Substitutions in a minibinder against competence protein ComFB

The starting design was a 73-residue minibinder, modelled with a strand, a loop and a helix lying against its target, the competence protein ComFB from an Acidobacteriota bacterium. All structures and binding outcomes described here were computed, and none was measured.

Target sequence: MSDASTDRVPDGNAQTSPAAQGEMRRVLGHSLDRIRNAVEVLACRMLEQKLEKCPEIDKSRESIEDMYCLALNRVPSLYYHSTTSFAMRLEEQGPPSDILEALDKAIDYAILKVGQNPPSRYRD

Starting design: MKKIEKQIVALVPILPDEEFTDEELERVQKVVQKMSEKSKGKDGWVYEAEVVEENGQRFLQITREREVEVDEN

This is the structural model for those sequences.
Amino acid sequence: MSDASTDRVPDGNAQTSPAAQGEMRRVLGHSLDRIRNAVEVLACRMLEQKLEKCPEIDKSRESIEDMYCLALNRVPSLYYHSTTSFAMRLEEQGPPSDILEALDKAIDYAILKVGQNPPSRYRD
Amino acid sequence: MKKIEKQIVALVPILPDEEFTDEELERVQKVVQKMSEKSKGKDGWVYEAEVVEENGQRFLQITREREVEVDEN
């Protein structure tokens, strides 16, 4: 008599989606889902502004995802858990000018690098 | 001729259940005023902080701007 139950746990092959990783971000029962990287939203705005000036660059979802990930992986993170804690960090450390410069350069690099190998050409 | 260079230097989502009051905004505004004063003798940036809203999402936005000299014509 074989049981119909599935034993997917040993497979381990399925990697977590962003939503599943959010549910797994716990330490001693405390959720860490409110922690954000201040660079992420700013990077969206900077990437969009730069791409608007590059009409010949592929702007498919996959290209934009590649550019965003490539850029974010090249800059320091700036984590915070509340708007107030971000404001307190500004008082102690001043504006994050070094991160801003790194992000600007990383986005330029990402647009150039992904533009040499656009994935969307093969996916449609 | 002079032109204005303007940048967003922070765009921080304010979560719906966060209490970010006018008093806290005023504190941030004092901080960026001090940053502007320190910058006056160096790189000329003037910083401003405000709460902005886009598509129902509030943000603490910090911008900076300065005058830059450009050649005429």
């Amino acid at each position: 008599m074989s049981d119909a139950s599935t034993d997917r746990v040993p497979d381990g092959n399925a990697q977590t989606s962003p939503a599943a990783q959010g549910e797994m971000r716990r330490v001693l029962g405390h959720s860490l889902d409110r922690i954000r990287n201040a660079v992420e939203v700013l990077a969206c705005r900077m990437l969009e502004q730069k791409l608007e000036k590059c009409p010949e660059i592929d702007k498919s979802r996959e290209s934009i995802e590649d550019m965003y990930c490539l850029a974010l992986n090249r800059v320091p993170s700036l984590y915070y858990h509340s708007t107030t804690s971000f404001a307190m960090r500004l008082e102690e450390q001043g504006p994050p000018s070094d991160i801003l410069e790194a992000l600007d350069k990383a986005i330029d690099y990402a647009i150039l690098k992904v533009g040499q190998n656009p994935p969307s050409r093969y996916r449609d | 001729m002079k032109k204005i260079e303007k940048q967003i230097v922070a765009l921080v989502p304010i979560l719906p259940d966060e209490e970010f009051t006018d008093e806290e905004l005023e504190r941030v505004q004092k901080v960026v005023q001090k940053m502007s004063e320190k910058s006056k003798g160096k790189d000329g940036w003037v910083y401003e902080a405000e709460v902005v809203e886009e598509n129902g999402q509030r943000f603490l936005q910090i911008t900076r701007e300065r005058e830059v000299e450009v050649d005429e014509n």

The binder's first strand, from Ile8 to Pro13, lay along a largely nonpolar surface that included the target's Val41, Leu42, Tyr80, Phe86 and Leu100. The loop after it met the target's Arg34, Arg36, Ser82 and Thr83, and the helix ran past the target's Thr84, Leu90, Glu91 and Pro95. The second and third strands added further contacts. Each trial altered the best binder so far, called the current lead, and was compared with it.

The first trial, K30R, changed a helix lysine that had no lasting contact with the target. Predicted binding was about the same, and the starting design remained the lead. Arginine found no steady partner either, as might be expected of a like-for-like exchange away from the interface.

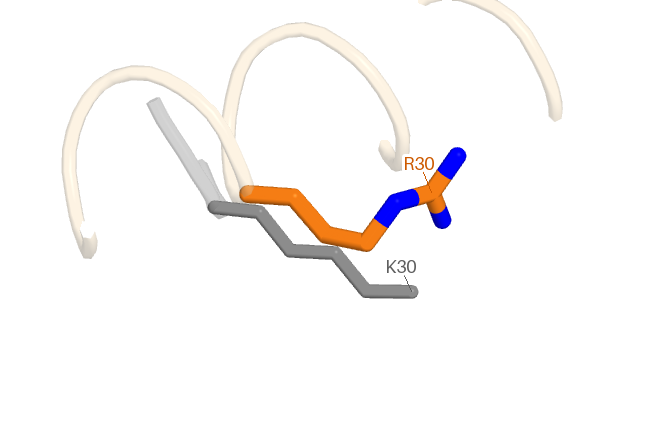
K30R, with no target residue near enough to draw; close-ups show the old side chain in gray, the new one in orange and target residues in blue. Each close-up shows one of several predicted models, with close polar atoms joined by dashes; a bond that most other predictions lack is treated as absent in the text.

Next came A10L + I14F + E54A. Ala10 had rested against the target's Phe86 and Ile14 against its Thr83, while Glu54 had formed a salt bridge with its Arg45. The variant scored below the lead and could not be placed reliably on the target. The larger side chains may have crowded the interface, but no single substitution could be blamed.

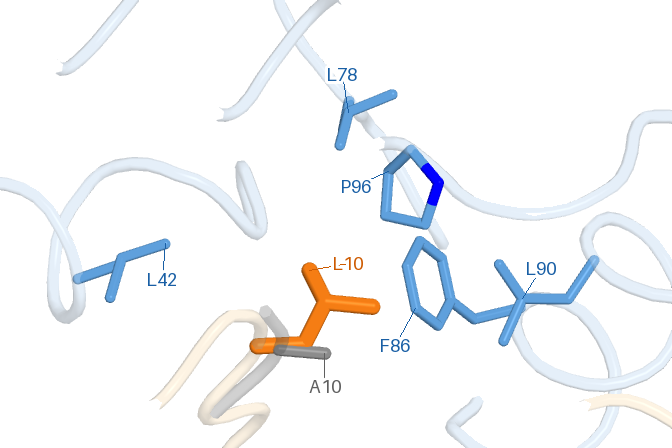
A10L among the target's Leu42, Leu78, Phe86, Leu90 and Pro96.

E24D shortened a helix glutamate that was hydrogen-bonded to the target's Thr84. The variant scored level with the lead and was not kept. Aspartate only grazed the threonine, which suggested that the hydrogen bond had contributed little.

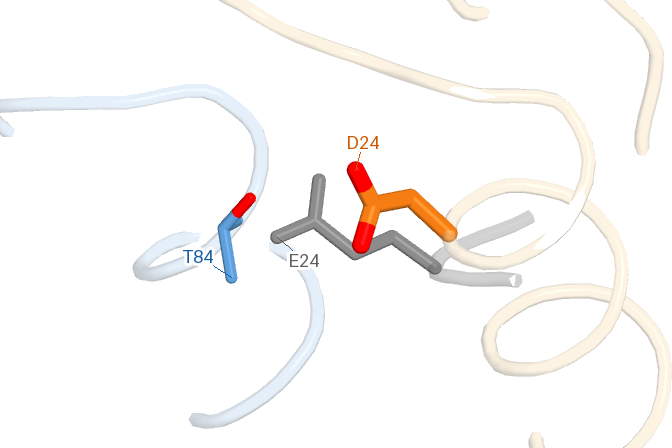
E24D beside the target's Thr84.

Further along the helix, M35D put an acid in place of a methionine that lay against the target's Pro95. Predicted binding hardly moved, and the lead stood. Asp35 still touched the proline, and the binder's Val28 gained a contact with the target's Ala87. The site was perhaps open enough to solvent to tolerate a charge.

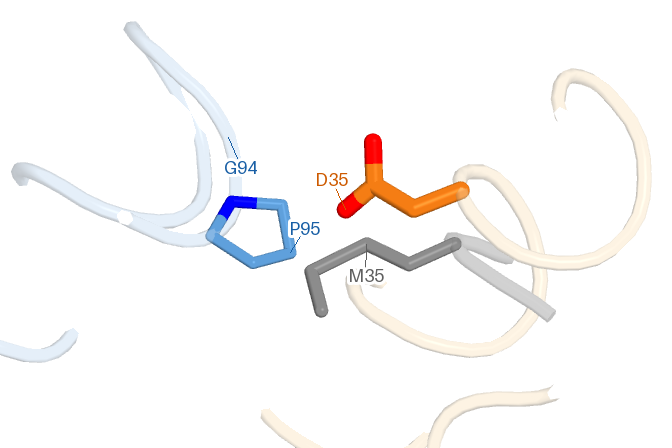
M35D near the target's Gly94 and Pro95.

E18R reversed a charge in the loop. Glu18 had touched the target's Ser82 and made hydrogen bonds to Thr83, including its backbone. Predicted binding was far weaker, and the model settled on no dependable arrangement of the complex. A carboxylate readily accepts hydrogen bonds from hydroxyls and backbone amides, whereas an arginine side chain is a donor. The target's nearby Arg34 may also have repelled the new charge.

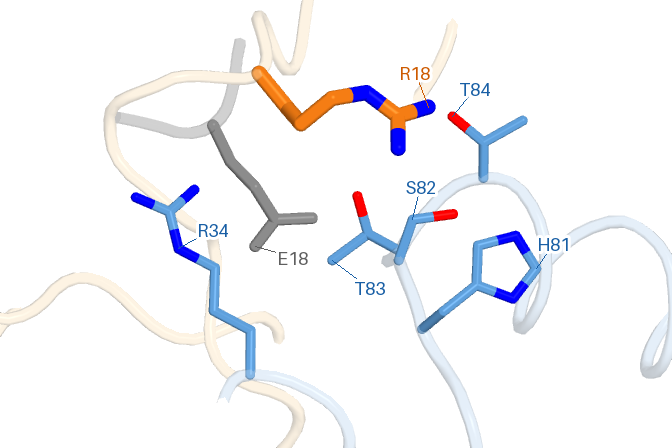
E18R with the target's Arg34, His81, Ser82, Thr83 and Thr84.

In the first strand, V12I added a carbon to a valine that sat against the target's Tyr80 and Phe86. The result was essentially a tie, leaving the lead unchanged. Isoleucine kept both aromatic neighbours and also reached the target's Ala38, so there appeared to be room for a larger side chain, although this one brought no clear gain.

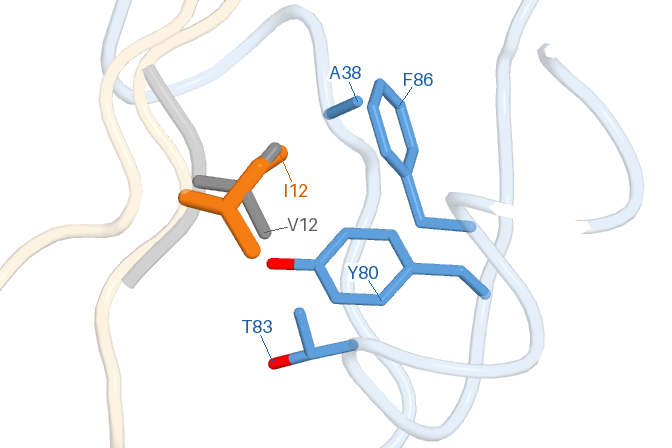
V12I among the target's Ala38, Tyr80, Thr83 and Phe86.

E18K returned to the glutamate that engaged the target's Ser82 and Thr83. This variant scored far below the lead, and its position on the target was uncertain. Lysine, like arginine, is positively charged and cannot accept the hydrogen bonds, so the two results together pointed to a need for the acidic group.

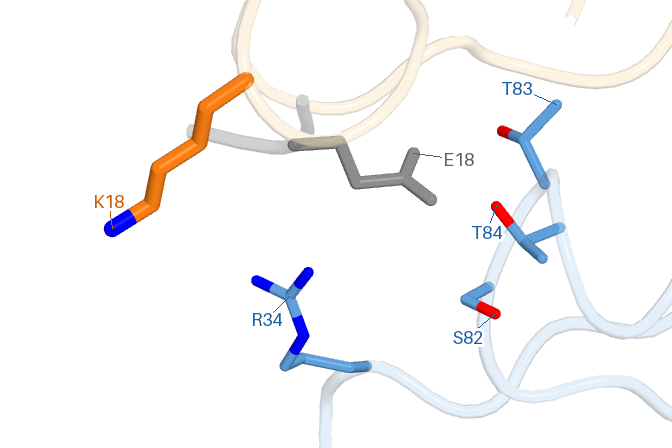
E18K laid onto the earlier design's pose, with the target's Arg34, Ser82, Thr83 and Thr84.

F20T replaced a loop phenylalanine that leaned on the target's Thr83. Predicted binding was little changed, and the substitution was not adopted. Threonine scarcely reached Thr83, and the binder's Ile8, Ile14 and Glu18 lost some packing. Meanwhile its Val9 and Val12 gained contacts and its Lys34 formed a salt bridge with the target's Glu91, so gains and losses may have cancelled.

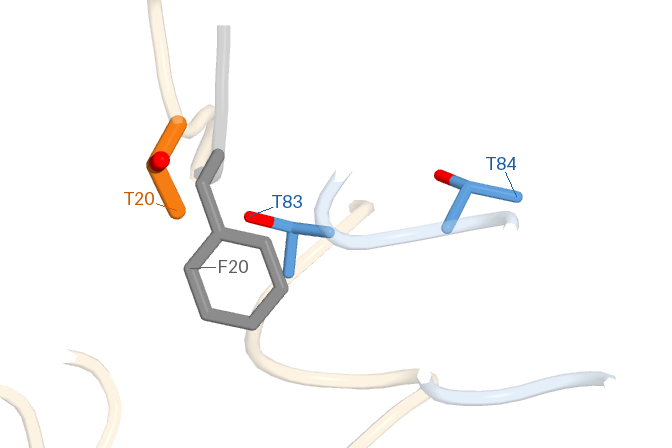
F20T beside the target's Thr83 and Thr84.

The following trial combined A10V + E24D + M35L, at positions that had touched the target's Phe86, Thr84 and Pro95, respectively. Predicted binding was stronger, and this variant became the current lead. Each new residue kept the same neighbour, with Asp24 now simply resting against Thr84. The backbone of the binder's Pro13 gained a hydrogen bond to the target's Tyr80, while the binder's Asp17 lost its salt bridge to the target's Arg34. Since E24D alone had been neutral, a better nonpolar fit at position 10 or 35 was a plausible cause, but neither substitution was tested alone.

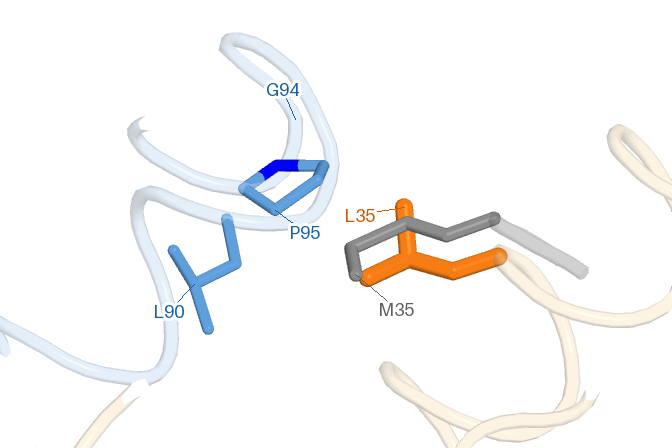
M35L near the target's Leu90, Gly94 and Pro95.

L15I + E18L + I62V was made on this new lead. Leu15 had lain against the target's Arg34 and Arg36, and Ile62 had only brushed its Leu90. Glu18 by now had a salt bridge to the target's Arg36 as well as its hydrogen bonds to Thr83. The variant fell far below the lead, with no trustworthy placement on the target. Leucine can make none of glutamate's polar interactions, so E18L was the likeliest cause, though the other substitutions may have contributed.

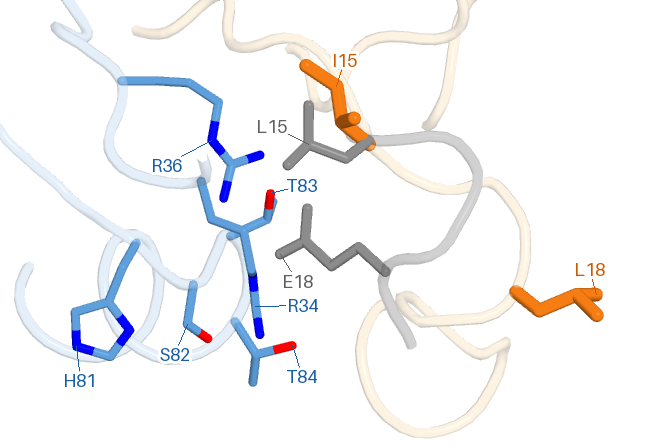
E18L and L15I laid onto the earlier design's pose, with the target's Arg34, Arg36, Ser82 and Thr83.

P13Y changed the end of the first strand, where proline touched the target's Val41 and made backbone hydrogen bonds to its Arg36 and Tyr80. The variant scored above the lead and replaced it. Tyr13 kept those hydrogen bonds, but its ring had no steady partner. Elsewhere, the binder's Leu11 reached the target's Leu42, Val12 regained the target's Phe86 and Asp17 recovered its salt bridge, while Leu35 left the target's Pro95. Proline restricts the backbone, so removing it may have let the strand settle more closely.

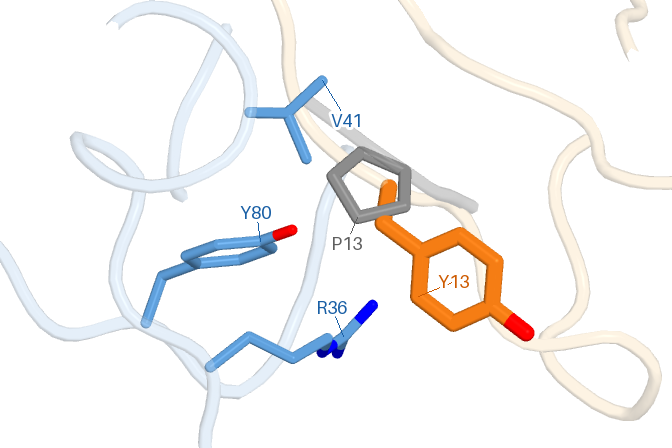
P13Y with the target's Arg36, Val41 and Tyr80.

V9L enlarged a strand valine that contacted the target's Leu100. Predicted binding was weaker, so valine stayed. Leucine still met Leu100, but on the binder's helix Lys34 and Lys38 lost contacts with the target's Glu91, and Leu35 parted from the target's Leu90. The extra bulk may have eased the helix away from the surface.

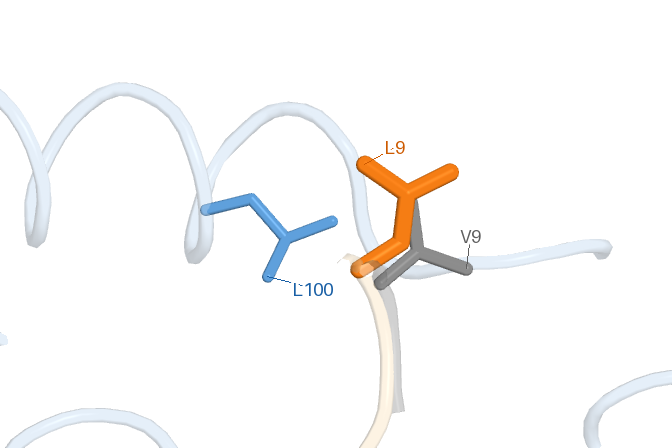
V9L beside the target's Leu100.

Y13P + E18D + E54D restored the proline and shortened two acids. Tyr13 had bonded through its backbone to the target's Arg36 and Tyr80, Glu18 had held the target's Arg36 and Thr83, and Glu54 had paired with the target's Arg45. Predicted binding was much weaker. Yet Asp18 bridged to both Arg34 and Arg36 of the target and still bonded to its Thr83, and Asp54 kept its salt bridge. Pro13 bonded to the target's Thr83 instead of Tyr80, and the binder's Leu15, Phe20 and Val31 lost packing. Undoing P13Y probably explained part of the drop, leaving the effect of each aspartate unresolved.

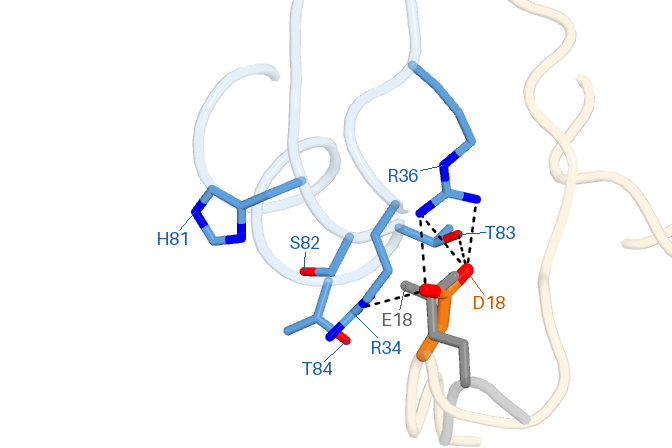
E18D with the target's Arg34, Arg36, Ser82, Thr83 and Thr84.

V52E introduced a charge in the second strand, at a valine with no regular target contact. The variant scored far below the lead. Glu52 also stayed clear of the target, but the binder's Val31 lost the target's Met88 and its Lys34 lost the target's Glu91, while the first strand gained contacts. These shifts did not readily explain so large a drop. Valine favors strands and may have been supporting the binder's own fold.

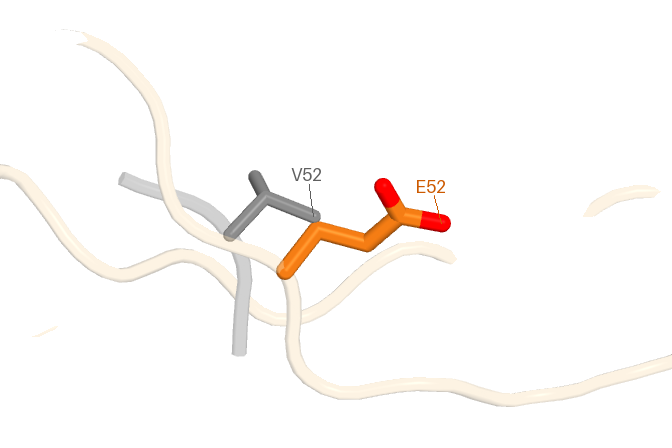
V52E, with no target residue close enough to be drawn.

In the third strand, F59Q replaced an aromatic ring that lay against the target's Val41. Predicted binding was far weaker, and the binder shifted on the target. Glutamine barely reached Val41, and the binder's Ile8, Val9 and Val10 lost their respective contacts with the target's Leu42, Leu100 and Phe86, as Val9 and Leu11 found other partners. The large nonpolar ring had probably helped hold the first strand in position.

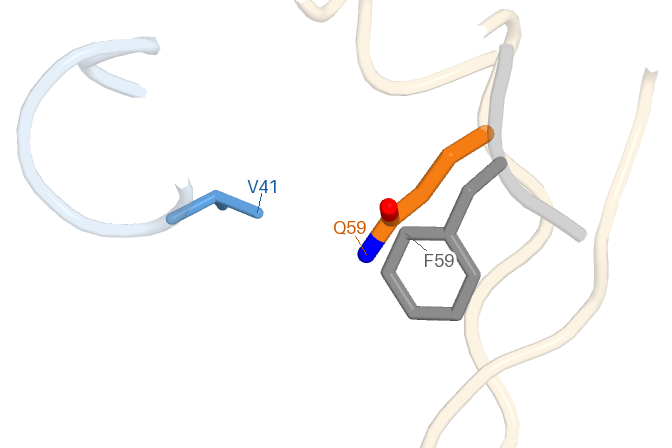
F59Q beside the target's Val41.

L35A trimmed the helix leucine, which in the current lead touched the target's Leu90. The variant scored below the lead. Alanine contacted the target's Pro95 instead, and the binder's Leu11, Val31 and Lys34 lost packing, although some new contacts formed elsewhere. Aspartate had been tolerated here in the starting design, when this position did not touch Leu90, so leucine's value seemed to depend on how the later design sat.

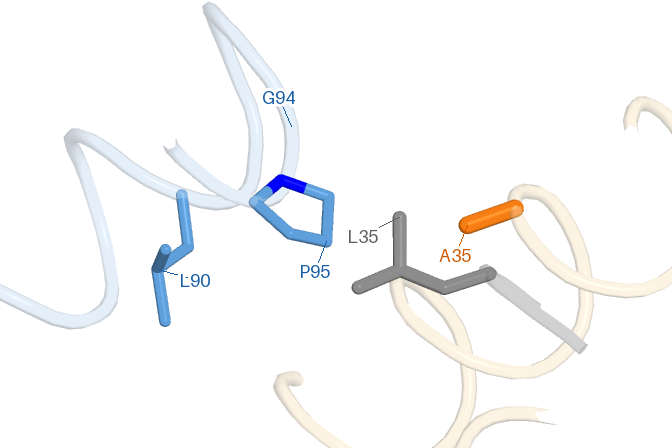
L35A near the target's Leu90, Gly94 and Pro95.

E54R reversed the charge of the glutamate paired with the target's Arg45. Predicted binding stayed about level, and the lead was retained. Arg54 made no lasting target contact, while the binder's Ile8 moved against Arg45. The salt bridge thus appeared dispensable, as solvent-exposed ion pairs often are.

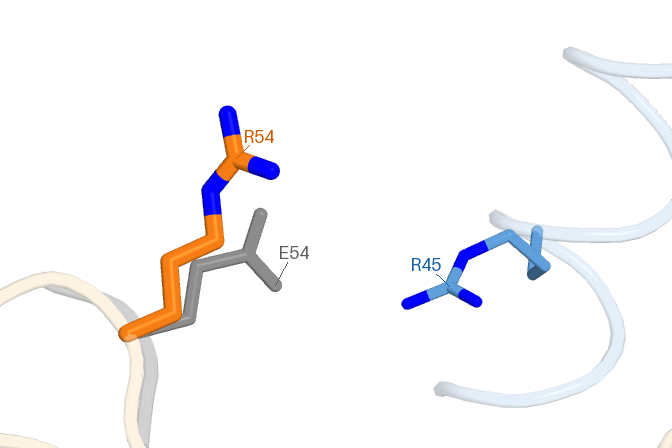
E54R beside the target's Arg45.

L15M exchanged the loop leucine that lay against the target's Arg34 and Arg36. Predicted binding was weaker, and leucine was kept. Methionine touched only Arg36, and the binder's Asp17 lost its salt bridge to Arg34. The branched leucine may have steadied that arginine better than the more flexible methionine could.

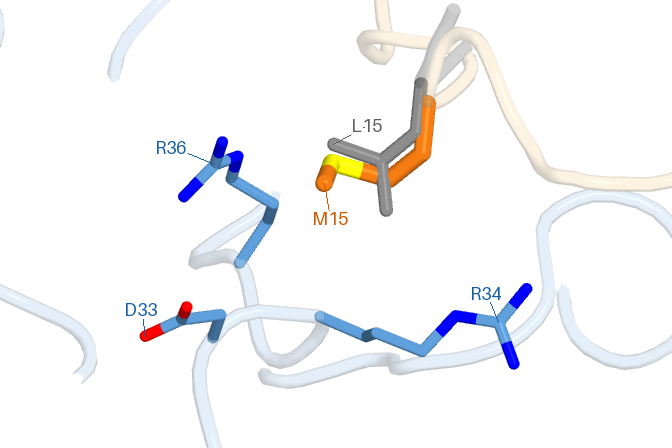
L15M with the target's Asp33, Arg34 and Arg36.

V12L revisited the strand valine, which now contacted the target's Ala38, Tyr80 and Phe86. The variant scored above the lead and took its place. Leucine kept these neighbours and also reached the target's Thr83. It branches farther from the backbone than valine or isoleucine and so may have filled the site better, although isoleucine had been tried only in the starting design.

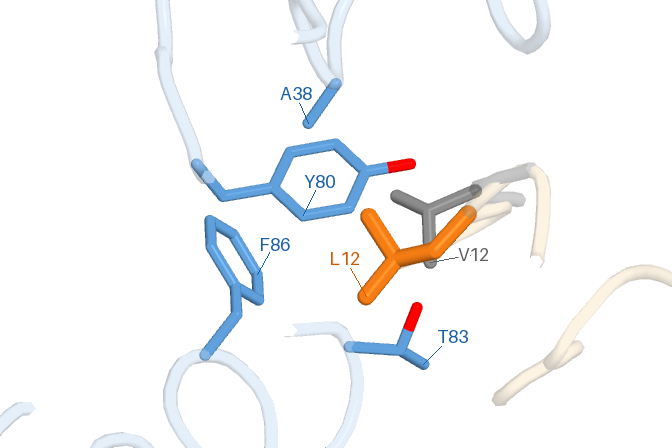
V12L among the target's Ala38, Tyr80, Thr83 and Phe86.

That variant was the best design overall, carrying A10V + V12L + P13Y + E24D + M35L. Its predicted binding was far stronger than that of the starting design, and its interface was modelled with confidence.

Final design: MKKIEKQIVVLLYILPDEEFTDEDLERVQKVVQKLSEKSKGKDGWVYEAEVVEENGQRFLQITREREVEVDEN

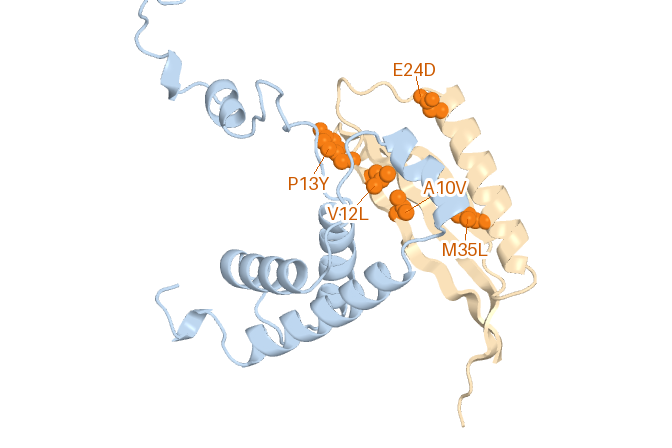
The whole final complex, with the target in pale blue, the binder in pale orange and the side chains that differ from the start as orange spheres.

The predictions favored a closely fitted nonpolar first strand. Leucine was preferred at binder position 12, among the target's Ala38, Tyr80, Thr83 and Phe86, and valine was preferred to leucine at position 9, beside the target's Leu100. Valine was accommodated at position 10, and tyrosine outperformed proline at position 13, where the backbone bonded to the target's Arg36 and Tyr80. Next to this strand, the target's Val41 was better served by phenylalanine at binder position 59 than by polar glutamine.

In the loop, the predictions favored glutamate at position 18, to engage the target's Thr83 and Arg36, and leucine at position 15, against its Arg34 and Arg36. In the helix they favored leucine over alanine at position 35, against the target's Leu90, with the binder's Val31, Lys34 and Lys38 meeting the target's Glu91. Positions 20, 24, 30 and 54 tolerated the single substitutions tried. The clearest things to avoid were a positive charge at position 18, loss of the nonpolar ring at position 59, and an acid in place of the binder's Val52, even though that residue made no steady contact with the target.